Scientist: The target is a GFA family protein from Rhizobiaceae.

Target sequence: MKKTYHGSCHCGAIRYECVLDFDEGLRRCNCSFCRRTRMLKTFTKREDFKLLSGGDHLVSYRADTSGWPVGDVDHYFCKRCGIRPFSRGYLKDFMGHFYCINAGTLDDVSEEEFSAAPVIYENGLADDFFNPPPENLRAHL

Starting nanobody, numbered sequentially like the target: QVQLQESGGGLVQAGGSLRLSCAASGSLSRLDEVTWYRQAPGKQREWVATMITETKMEYASSVEGRFTLSRDNAKNTVYLQMNSLKPEDTAVYYCNLYTVLGDYWGQGTQVTVSS

The predicted pose of the binder on its target:
């Protein structure tokens, strides 16, 4: 069921709200960026996202050499605490403009909601978002 | 806070050309969306064209082929090149900028096309 959630970076300077449905699951990906950020991610449409405060703390990163679809994504992090609460991008065949939420930065999701969400594994190294990596290669994603 | 300033409007004869500018006071992301609207006296505001991302544009059917979007990242400016202008293009033109910080509007620039 869709609900409004609120999130923040660790130091609290960046605050946002978004509409999410945790029943759709949380995603882990083995691609170069996701492996480094260790982000448990979920997606929402741009109309379902709002930055509430802390715009002066946002620093963006876009990988100039990343392949599709990473090349059309801006990753945001807090300049003070380094937490990356969300990214945004554009993919016509997905949601158009979207936000990718770092679910670990949500402040008002219960431990029960978070733990009950399905985990979906993606094989971004192979550009395969339909078939997960082998089970023995997922333990630390 | 981002501020927008439109410029480049004026009076031009039918068939002529104008280039509108939408200049932002801060840096533009390649994913920031810039939309031009126009409003003629007594009419509702009308969508004209959208730069969805730096490389993806859409145009209203009434202007497609005549109007072209472009941008200059060093100047944080998006341009609307308007060719083959018609009296029906007469309006105040507004730009809107969507960013991670929110939506921003300029004050508008008048375009008048005489026959």
């Amino acid at each position: 069921m869709k609900k409004t959630y609120h999130g923040s970076c660790h130091c609290g300077a960046i605050r946002y709200e978004c509409v999410l449905d945790f029943d759709e699951g949380l995603r882990r990906c083995n691609c170069s960026f996701c492996r480094r950020t260790r982000m448990l991610k979920t997606f929402t449409k741009r109309e379902d996202f709002k930055l509430l405060s802390g715009g002066d703390h946002l620093v963006s990163y876009r990988a100039d050499t990343s392949g599709w679809p990473v090349g059309d994504v801006d990753h945001y992090f807090c300049k003070r605490c380094g937490i990356r609460p969300f990214s945004r991008g554009y993919l016509k065949d997905f949601m158009g403009h979207f936000y990718c939420i770092n679910a670990g930065t949500l402040d008002d999701v219960s431990e029960e909601e978070f733990s009950a969400a399905p985990v979906i594994y993606e094989n971004g190294l192979a550009d395969d978002f339909f078939n997960p990596p082998p089970e023995n290669l997922r333990a630390h994603l | 806070q981002v501020q927008l300033q439109e410029s480049g409007g004026g009076l031009v004869q039918a068939g002529g050309s104008l280039r509108l500018s939408c200049a932002a006071s801060g840096s533009l992301s390649r994913l920031d969306e810039v939309t031009w609207y126009r409003q003629a006296p007594g009419k509702q505001r009308e969508w004209v064209a959208t730069m969805i991302t730096e490389t993806k544009m859409e145009y209203a059917s009434s202007v497609e082929g005549r109007f072209t979007l472009s941008r200059d990242n060093a100047k944080n400016t998006v341009y609307l090149q308007m060719n083959s202008l018609k009296p029906e293009d007469t309006a105040v033109y507004y730009c809107n900028l969507y960013t991670v910080l929110g939506d921003y509007w300029g004050q508008g620039t008048q375009v008048t096309v005489s026959s």

Colleague: All structures and outcomes here are computed predictions, with no laboratory measurement behind them.

Scientist: True or false: editing the binder with I52L and Y98F weakens predicted binding.

Colleague: True, and greatly. In CDR2, Leu52 keeps the backbone hydrogen bond to target His97 but loses isoleucine's packing against that residue and Tyr90. In CDR3, Phe98 lacks the hydroxyl that bonded to target Tyr99. Binder Glu33 also loses its hydrogen bond to His97.

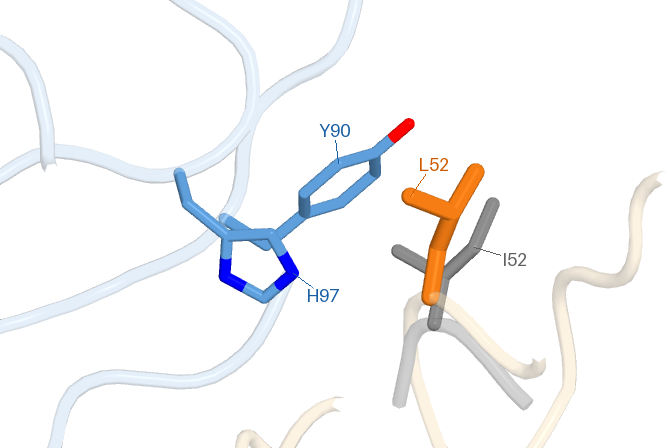
I52L beside target Tyr90 and His97, with the old side chain gray, the new one orange and target residues blue. Here and below, any dashes link polar atoms that lie close in one sampled model; some don't hold up in repeat predictions, and the text doesn't count them.

Scientist: Is Y98F alone expected to keep, gain or lose binding?

Colleague: It is likely to lose binding. The ring still rests against target Arg46, but without the hydrogen bond to Tyr99. This loss is smaller than the pair's, suggesting that I52L adds a cost.

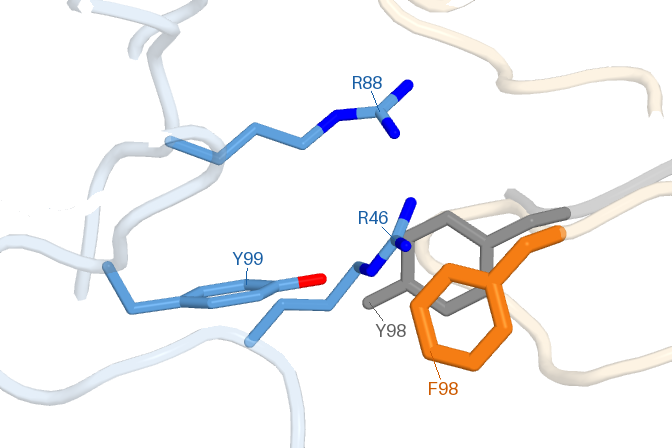
Y98F with target Arg46, Arg88 and Tyr99.

Scientist: Is binding enhanced by Y98S?

Colleague: Yes, it is predicted to be, and this becomes the best design so far. Ser98 gives up tyrosine's contacts and only grazes target Arg46 and Arg88, so contacts don't explain the gain. Perhaps a bulky ring is awkward beside these arginines.

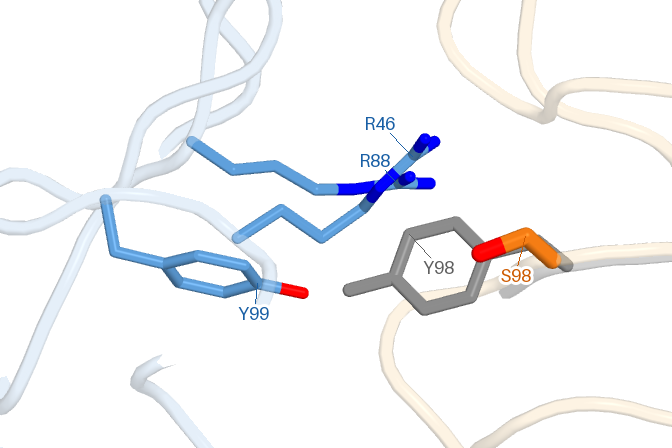
Y98S with target Arg46, Arg88 and Tyr99.

Scientist: How does adding D32K and E33D compare with the best design so far?

Colleague: Modelled binding is far weaker. In CDR1, Lys32 trades aspartate's salt bridge with target Arg88 for one with Asp74, while Asp33 bridges both Arg46 and Arg88. The binder shifts, gaining hydrogen bonds elsewhere, but its Ser29 and Leu31 lose contacts along target residues 72 to 74. The new pairings apparently cannot replace the original arrangement.

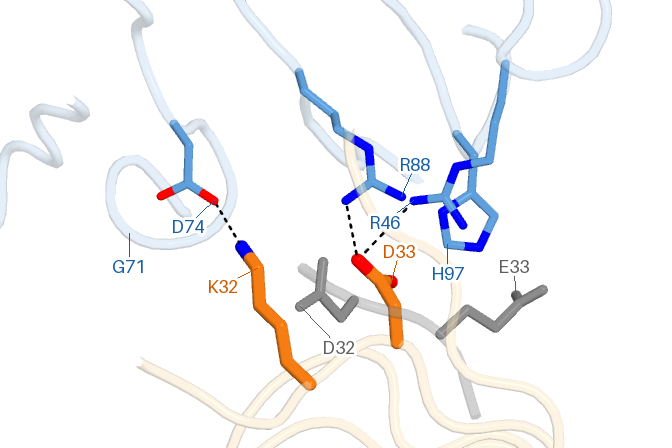
D32K and E33D with target Arg46, Asp74, Arg88 and His97.

Scientist: With L31Y and V100M, would binding suffer?

Colleague: Yes, badly, in the prediction. Binder Leu31 lies against target Asp72, Val73, Asp74, Arg88 and Gly89; tyrosine adds hydrogen bonds and reaches Tyr90. Binder Val100 sits among target Leu58, Tyr76, Phe86 and Arg88; methionine leaves Arg88 and reaches Leu51 and Tyr99. Despite the wider reach, one or both may be too large.

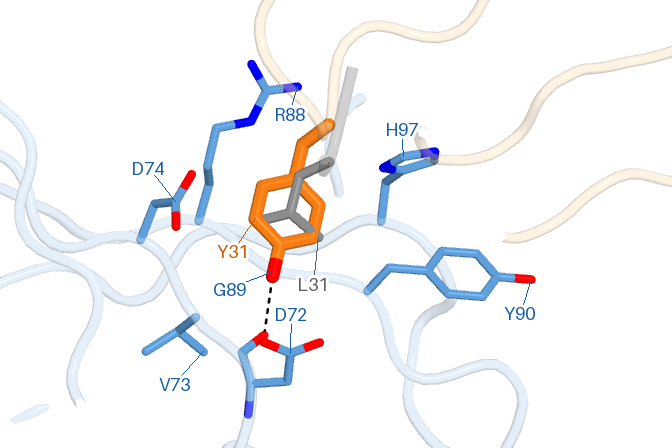
L31Y with target Asp72, Val73, Asp74, Arg88, Gly89 and Tyr90.

Scientist: True or false: L31F with L101R makes a weaker binder.

Colleague: True, a much weaker one is predicted. Phe31 retains leucine's partners and adds target Tyr90, while Arg101 in CDR3 stays against target Gly55 and bonds to its backbone. However, binder Val100 loses target Arg88, and Glu33 its bond to His97. A ring at 31 may disturb its neighbours, though neither edit is isolated.

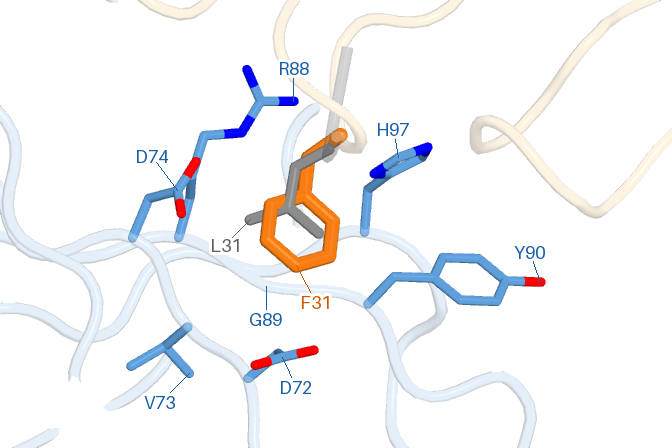
L31F with target Asp72, Val73, Asp74, Arg88, Gly89 and Tyr90.

Scientist: Should L31T with V100Q keep, gain or lose binding?

Colleague: Expect a large loss, with no reliable placement of the binder. Two hydrophobic side chains that each nestled among several target residues turn polar together, probably undermining the packing.

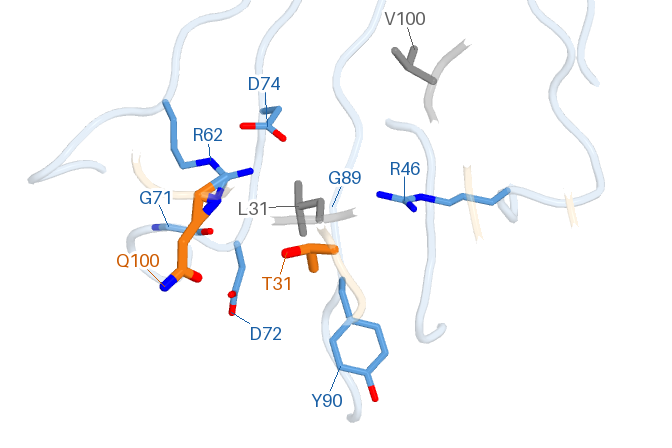
L31T and V100Q with target Arg46, Arg62, Asp72, Asp74 and Tyr90.

Scientist: Do S98E and L101V enhance binding?

Colleague: No, predicted binding is diminished. Glu98 forms a salt bridge with target Arg46, which serine only brushed, and Val101 contacts target Leu51 instead of Gly55. Either edit could be responsible, but the new salt bridge doesn't carry the pair.

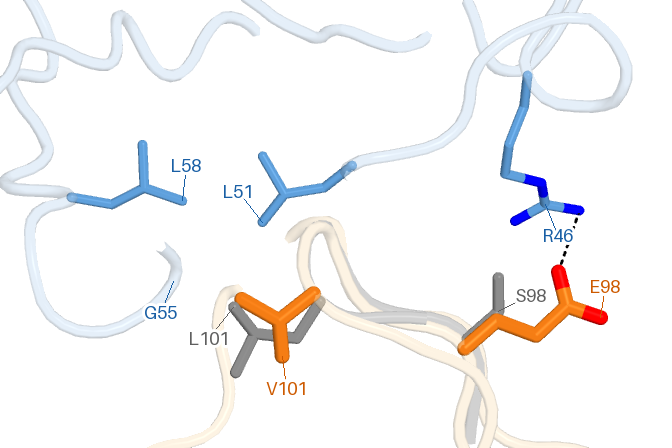
S98E and L101V with target Arg46, Leu51, Gly55 and Leu58.

Scientist: Describe how S29G with D32N compares with the best design so far.

Colleague: It is predicted to bind far more weakly. Gly29 in CDR1 loses serine's hydrogen bond to target Asp74, and neutral Asn32 reduces the salt bridge with target Arg88 to a hydrogen bond. Binder Leu31 and Val100 also lose some packing, so these polar links may help seat the loops.

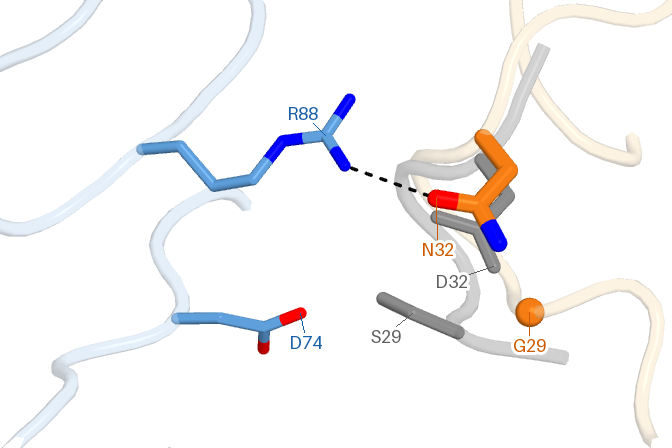
S29G and D32N with target Asp74 and Arg88.

Scientist: If R30S and S98Q are made, does binding suffer?

Colleague: No, predicted binding improves, and both edits enter the best design so far. Binder Arg30 in CDR1 pressed against target Arg62, positive against positive; serine replaces that with a hydrogen bond. Gln98 reaches target Arg46 with another, although binder Glu33 loses its bond to His97. Relieved repulsion and the new bonds are plausible causes, but the credit cannot be divided.

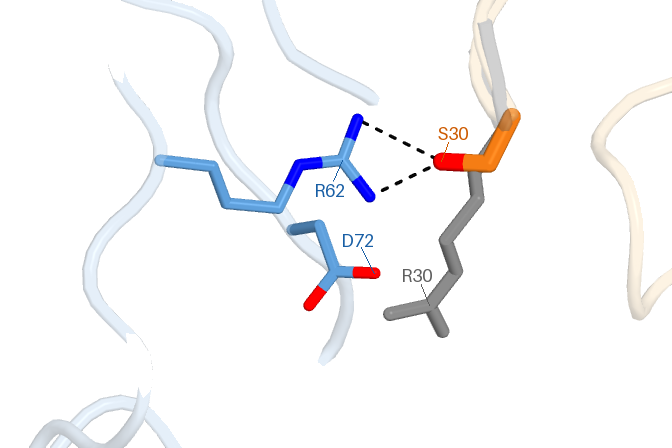
R30S with target Arg62 and Asp72.

Scientist: True or false: V100S weakens binding.

Colleague: True, the predicted loss is large, and the binder's position becomes uncertain. Serine is probably too small and polar to replace valine against target Leu58, Tyr76, Phe86 and Arg88. This single edit marks Val100 as a likely anchor.

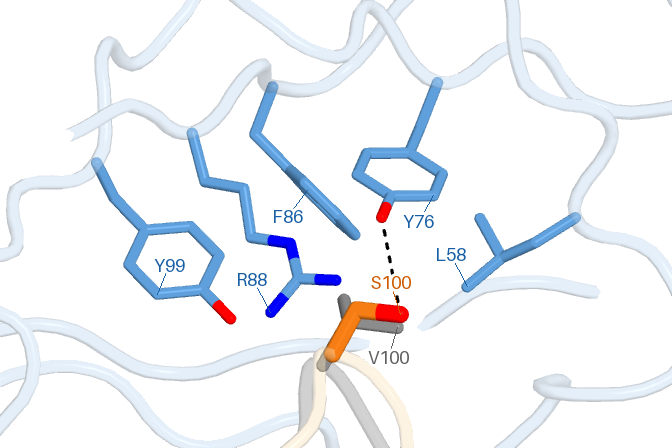
V100S with target Leu58, Tyr76, Phe86, Arg88 and Tyr99.

Scientist: What is expected of L31E with E33D: binding kept, gained or lost?

Colleague: Lost, heavily, with no dependable arrangement predicted. Glu31 would put a negative charge where leucine lay against target Asp72 and Asp74, which could repel it. Asp33 also shortens the side chain that paired with target Arg46.

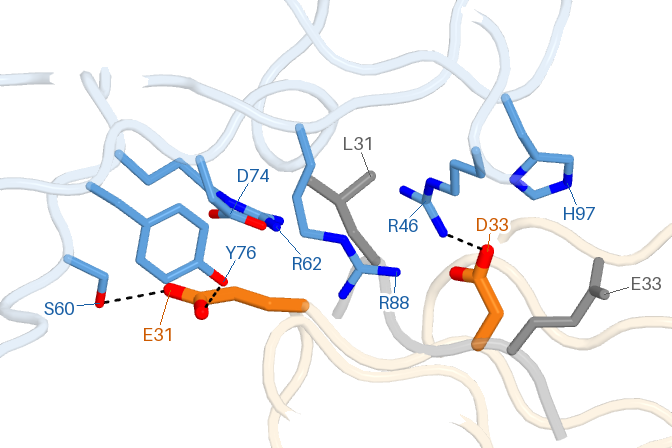
L31E and E33D with target Arg46, Arg62, Asp74, Arg88 and His97.

Scientist: Is binding enhanced by T53I and T99V?

Colleague: No, it is modelled as diminished. Ile53 in CDR2 leans on target Tyr90 as threonine did, and Val99 in CDR3 remains only marginally in touch with target Arg88 and Tyr99. Both edits remove a hydroxyl without finding new partners, but the contacts don't explain the decline.

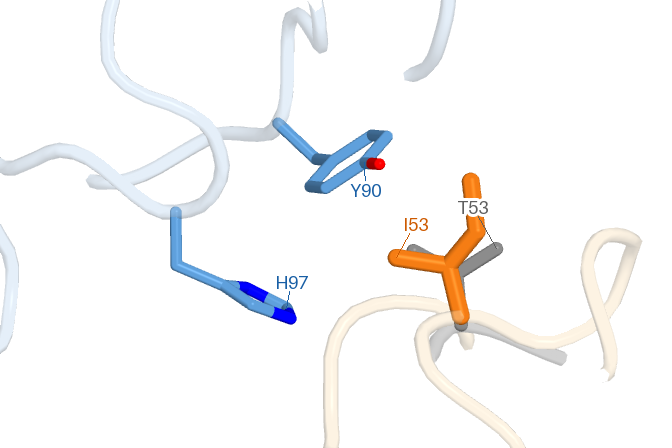
T53I with target Tyr90 and His97.

Scientist: How does D32N by itself compare with the best design so far?

Colleague: Predicted binding is much weaker. Asparagine has nearly aspartate's shape, yet the salt bridge with target Arg88 fades to a glancing contact. New hydrogen bonds from binder Ser30 and Leu31 don't compensate, which suggests the charge at 32 matters.

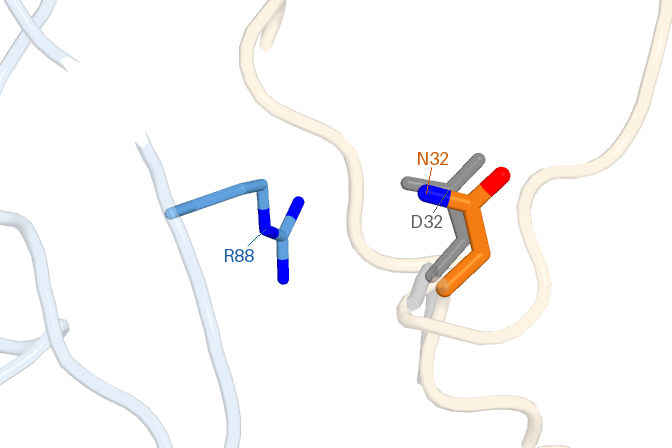
D32N with target Arg88.

Scientist: Would binding suffer with I52M?

Colleague: Yes, it is expected to. Met52 keeps its contact with target Tyr90 and the backbone bond to His97, but no longer packs against the histidine. Leucine lost that packing too, so isoleucine's branch near the backbone may suit this spot.

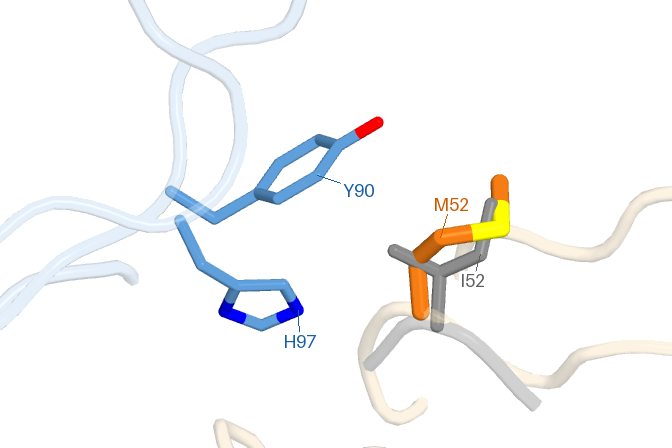
I52M with target Tyr90 and His97.

Scientist: True or false: D32E makes the binder weaker.

Colleague: True, far weaker in the prediction, although Glu32 still forms the salt bridge with target Arg88. The contacts offer no explanation. Presumably length matters as well as charge, and the extra carbon spoils the spacing.

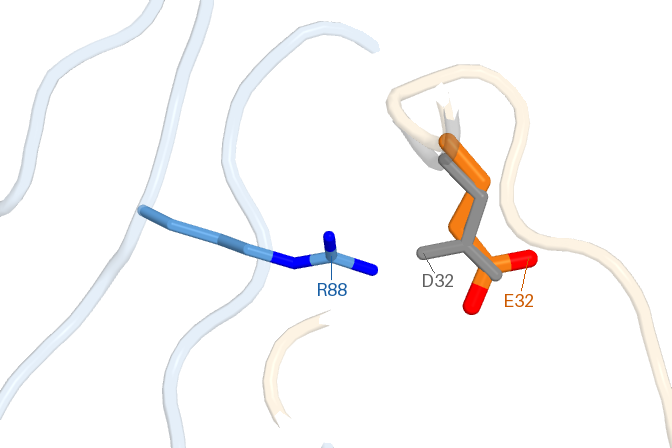
D32E with target Arg88.

Scientist: Are L31P and D32M likely to keep, gain or lose binding?

Colleague: They are likely to lose a great deal, and no convincing complex emerges. Proline constrains the CDR1 backbone and lacks leucine's reach toward target residues 72 to 74, while methionine cannot form a salt bridge with target Arg88. Either could unseat the loop.

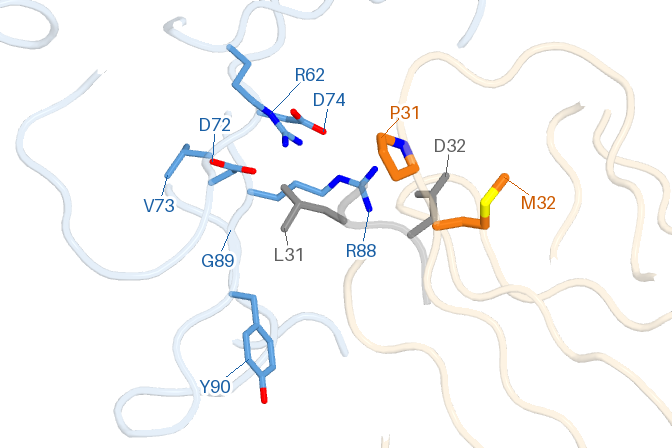
L31P and D32M, laid onto the earlier design's pose, with target Arg62, Asp72, Asp74, Arg88 and Tyr90.

Scientist: Does Q98D enhance binding?

Colleague: No, predicted binding drops sharply, even though Asp98 replaces glutamine's hydrogen bond to target Arg46 with salt bridges to both Arg46 and Arg88. Binder Glu33 and Asp32 already pair with those arginines, so another acid may compete with them. That would also fit the earlier step containing Glu98.

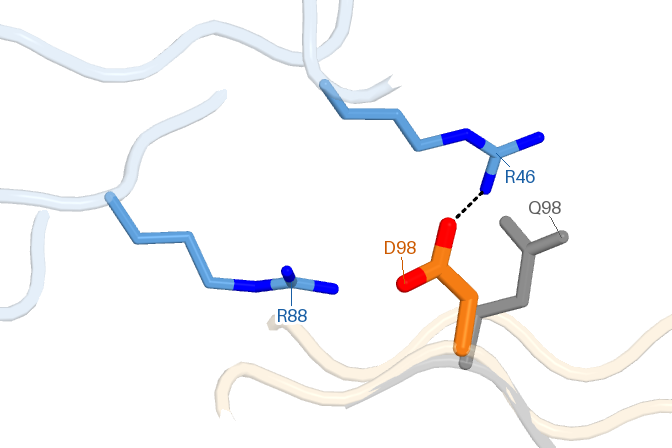
Q98D with target Arg46 and Arg88.

Scientist: Which design is best overall?

Colleague: The one carrying R30S and Y98Q relative to the start, the latter reached by way of serine. It is predicted to bind better than the starting nanobody, with a confidently modelled interface.

Final sequence: QVQLQESGGGLVQAGGSLRLSCAASGSLSSLDEVTWYRQAPGKQREWVATMITETKMEYASSVEGRFTLSRDNAKNTVYLQMNSLKPEDTAVYYCNLQTVLGDYWGQGTQVTVSS

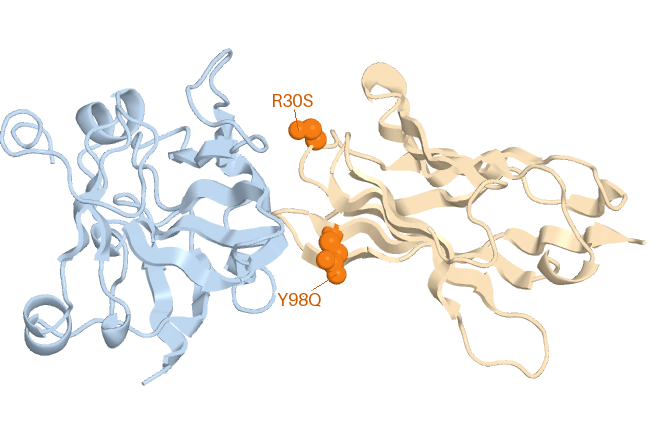
The whole final complex, with the target pale blue, the binder pale orange and side chains that differ from the start as orange spheres.

Scientist: What does this target want from a binder?

Colleague: The predictions favor compact hydrophobic side chains at three binder positions: Val100 against target Leu58, Tyr76 and Phe86; Ile52 against target Tyr90 and His97; and Leu31 between target residues 72 to 74 and 88 to 89. The case for Leu31 rests only on paired edits.

They also favor one acid for each of two target arginines: binder Asp32 for Arg88, where even asparagine and glutamate fare poorly, and Glu33 for Arg46, though that position never changes alone. Neutral polar residues complete the interface, with binder Ser29 facing target Asp74, Ser30 facing Arg62 and Gln98 facing Arg46. Binder Thr53 and Lys56 rest on target Tyr90, and Leu101 on Gly55.

The predictions argue against a ring or an extra acid at binder position 98, a polar residue at 100, swapping Ile52 for a similar hydrophobic residue, and probably a positive charge facing target Arg62. Added contacts, even salt bridges, often accompany weaker predicted binding here, so size and placement appear to count for more.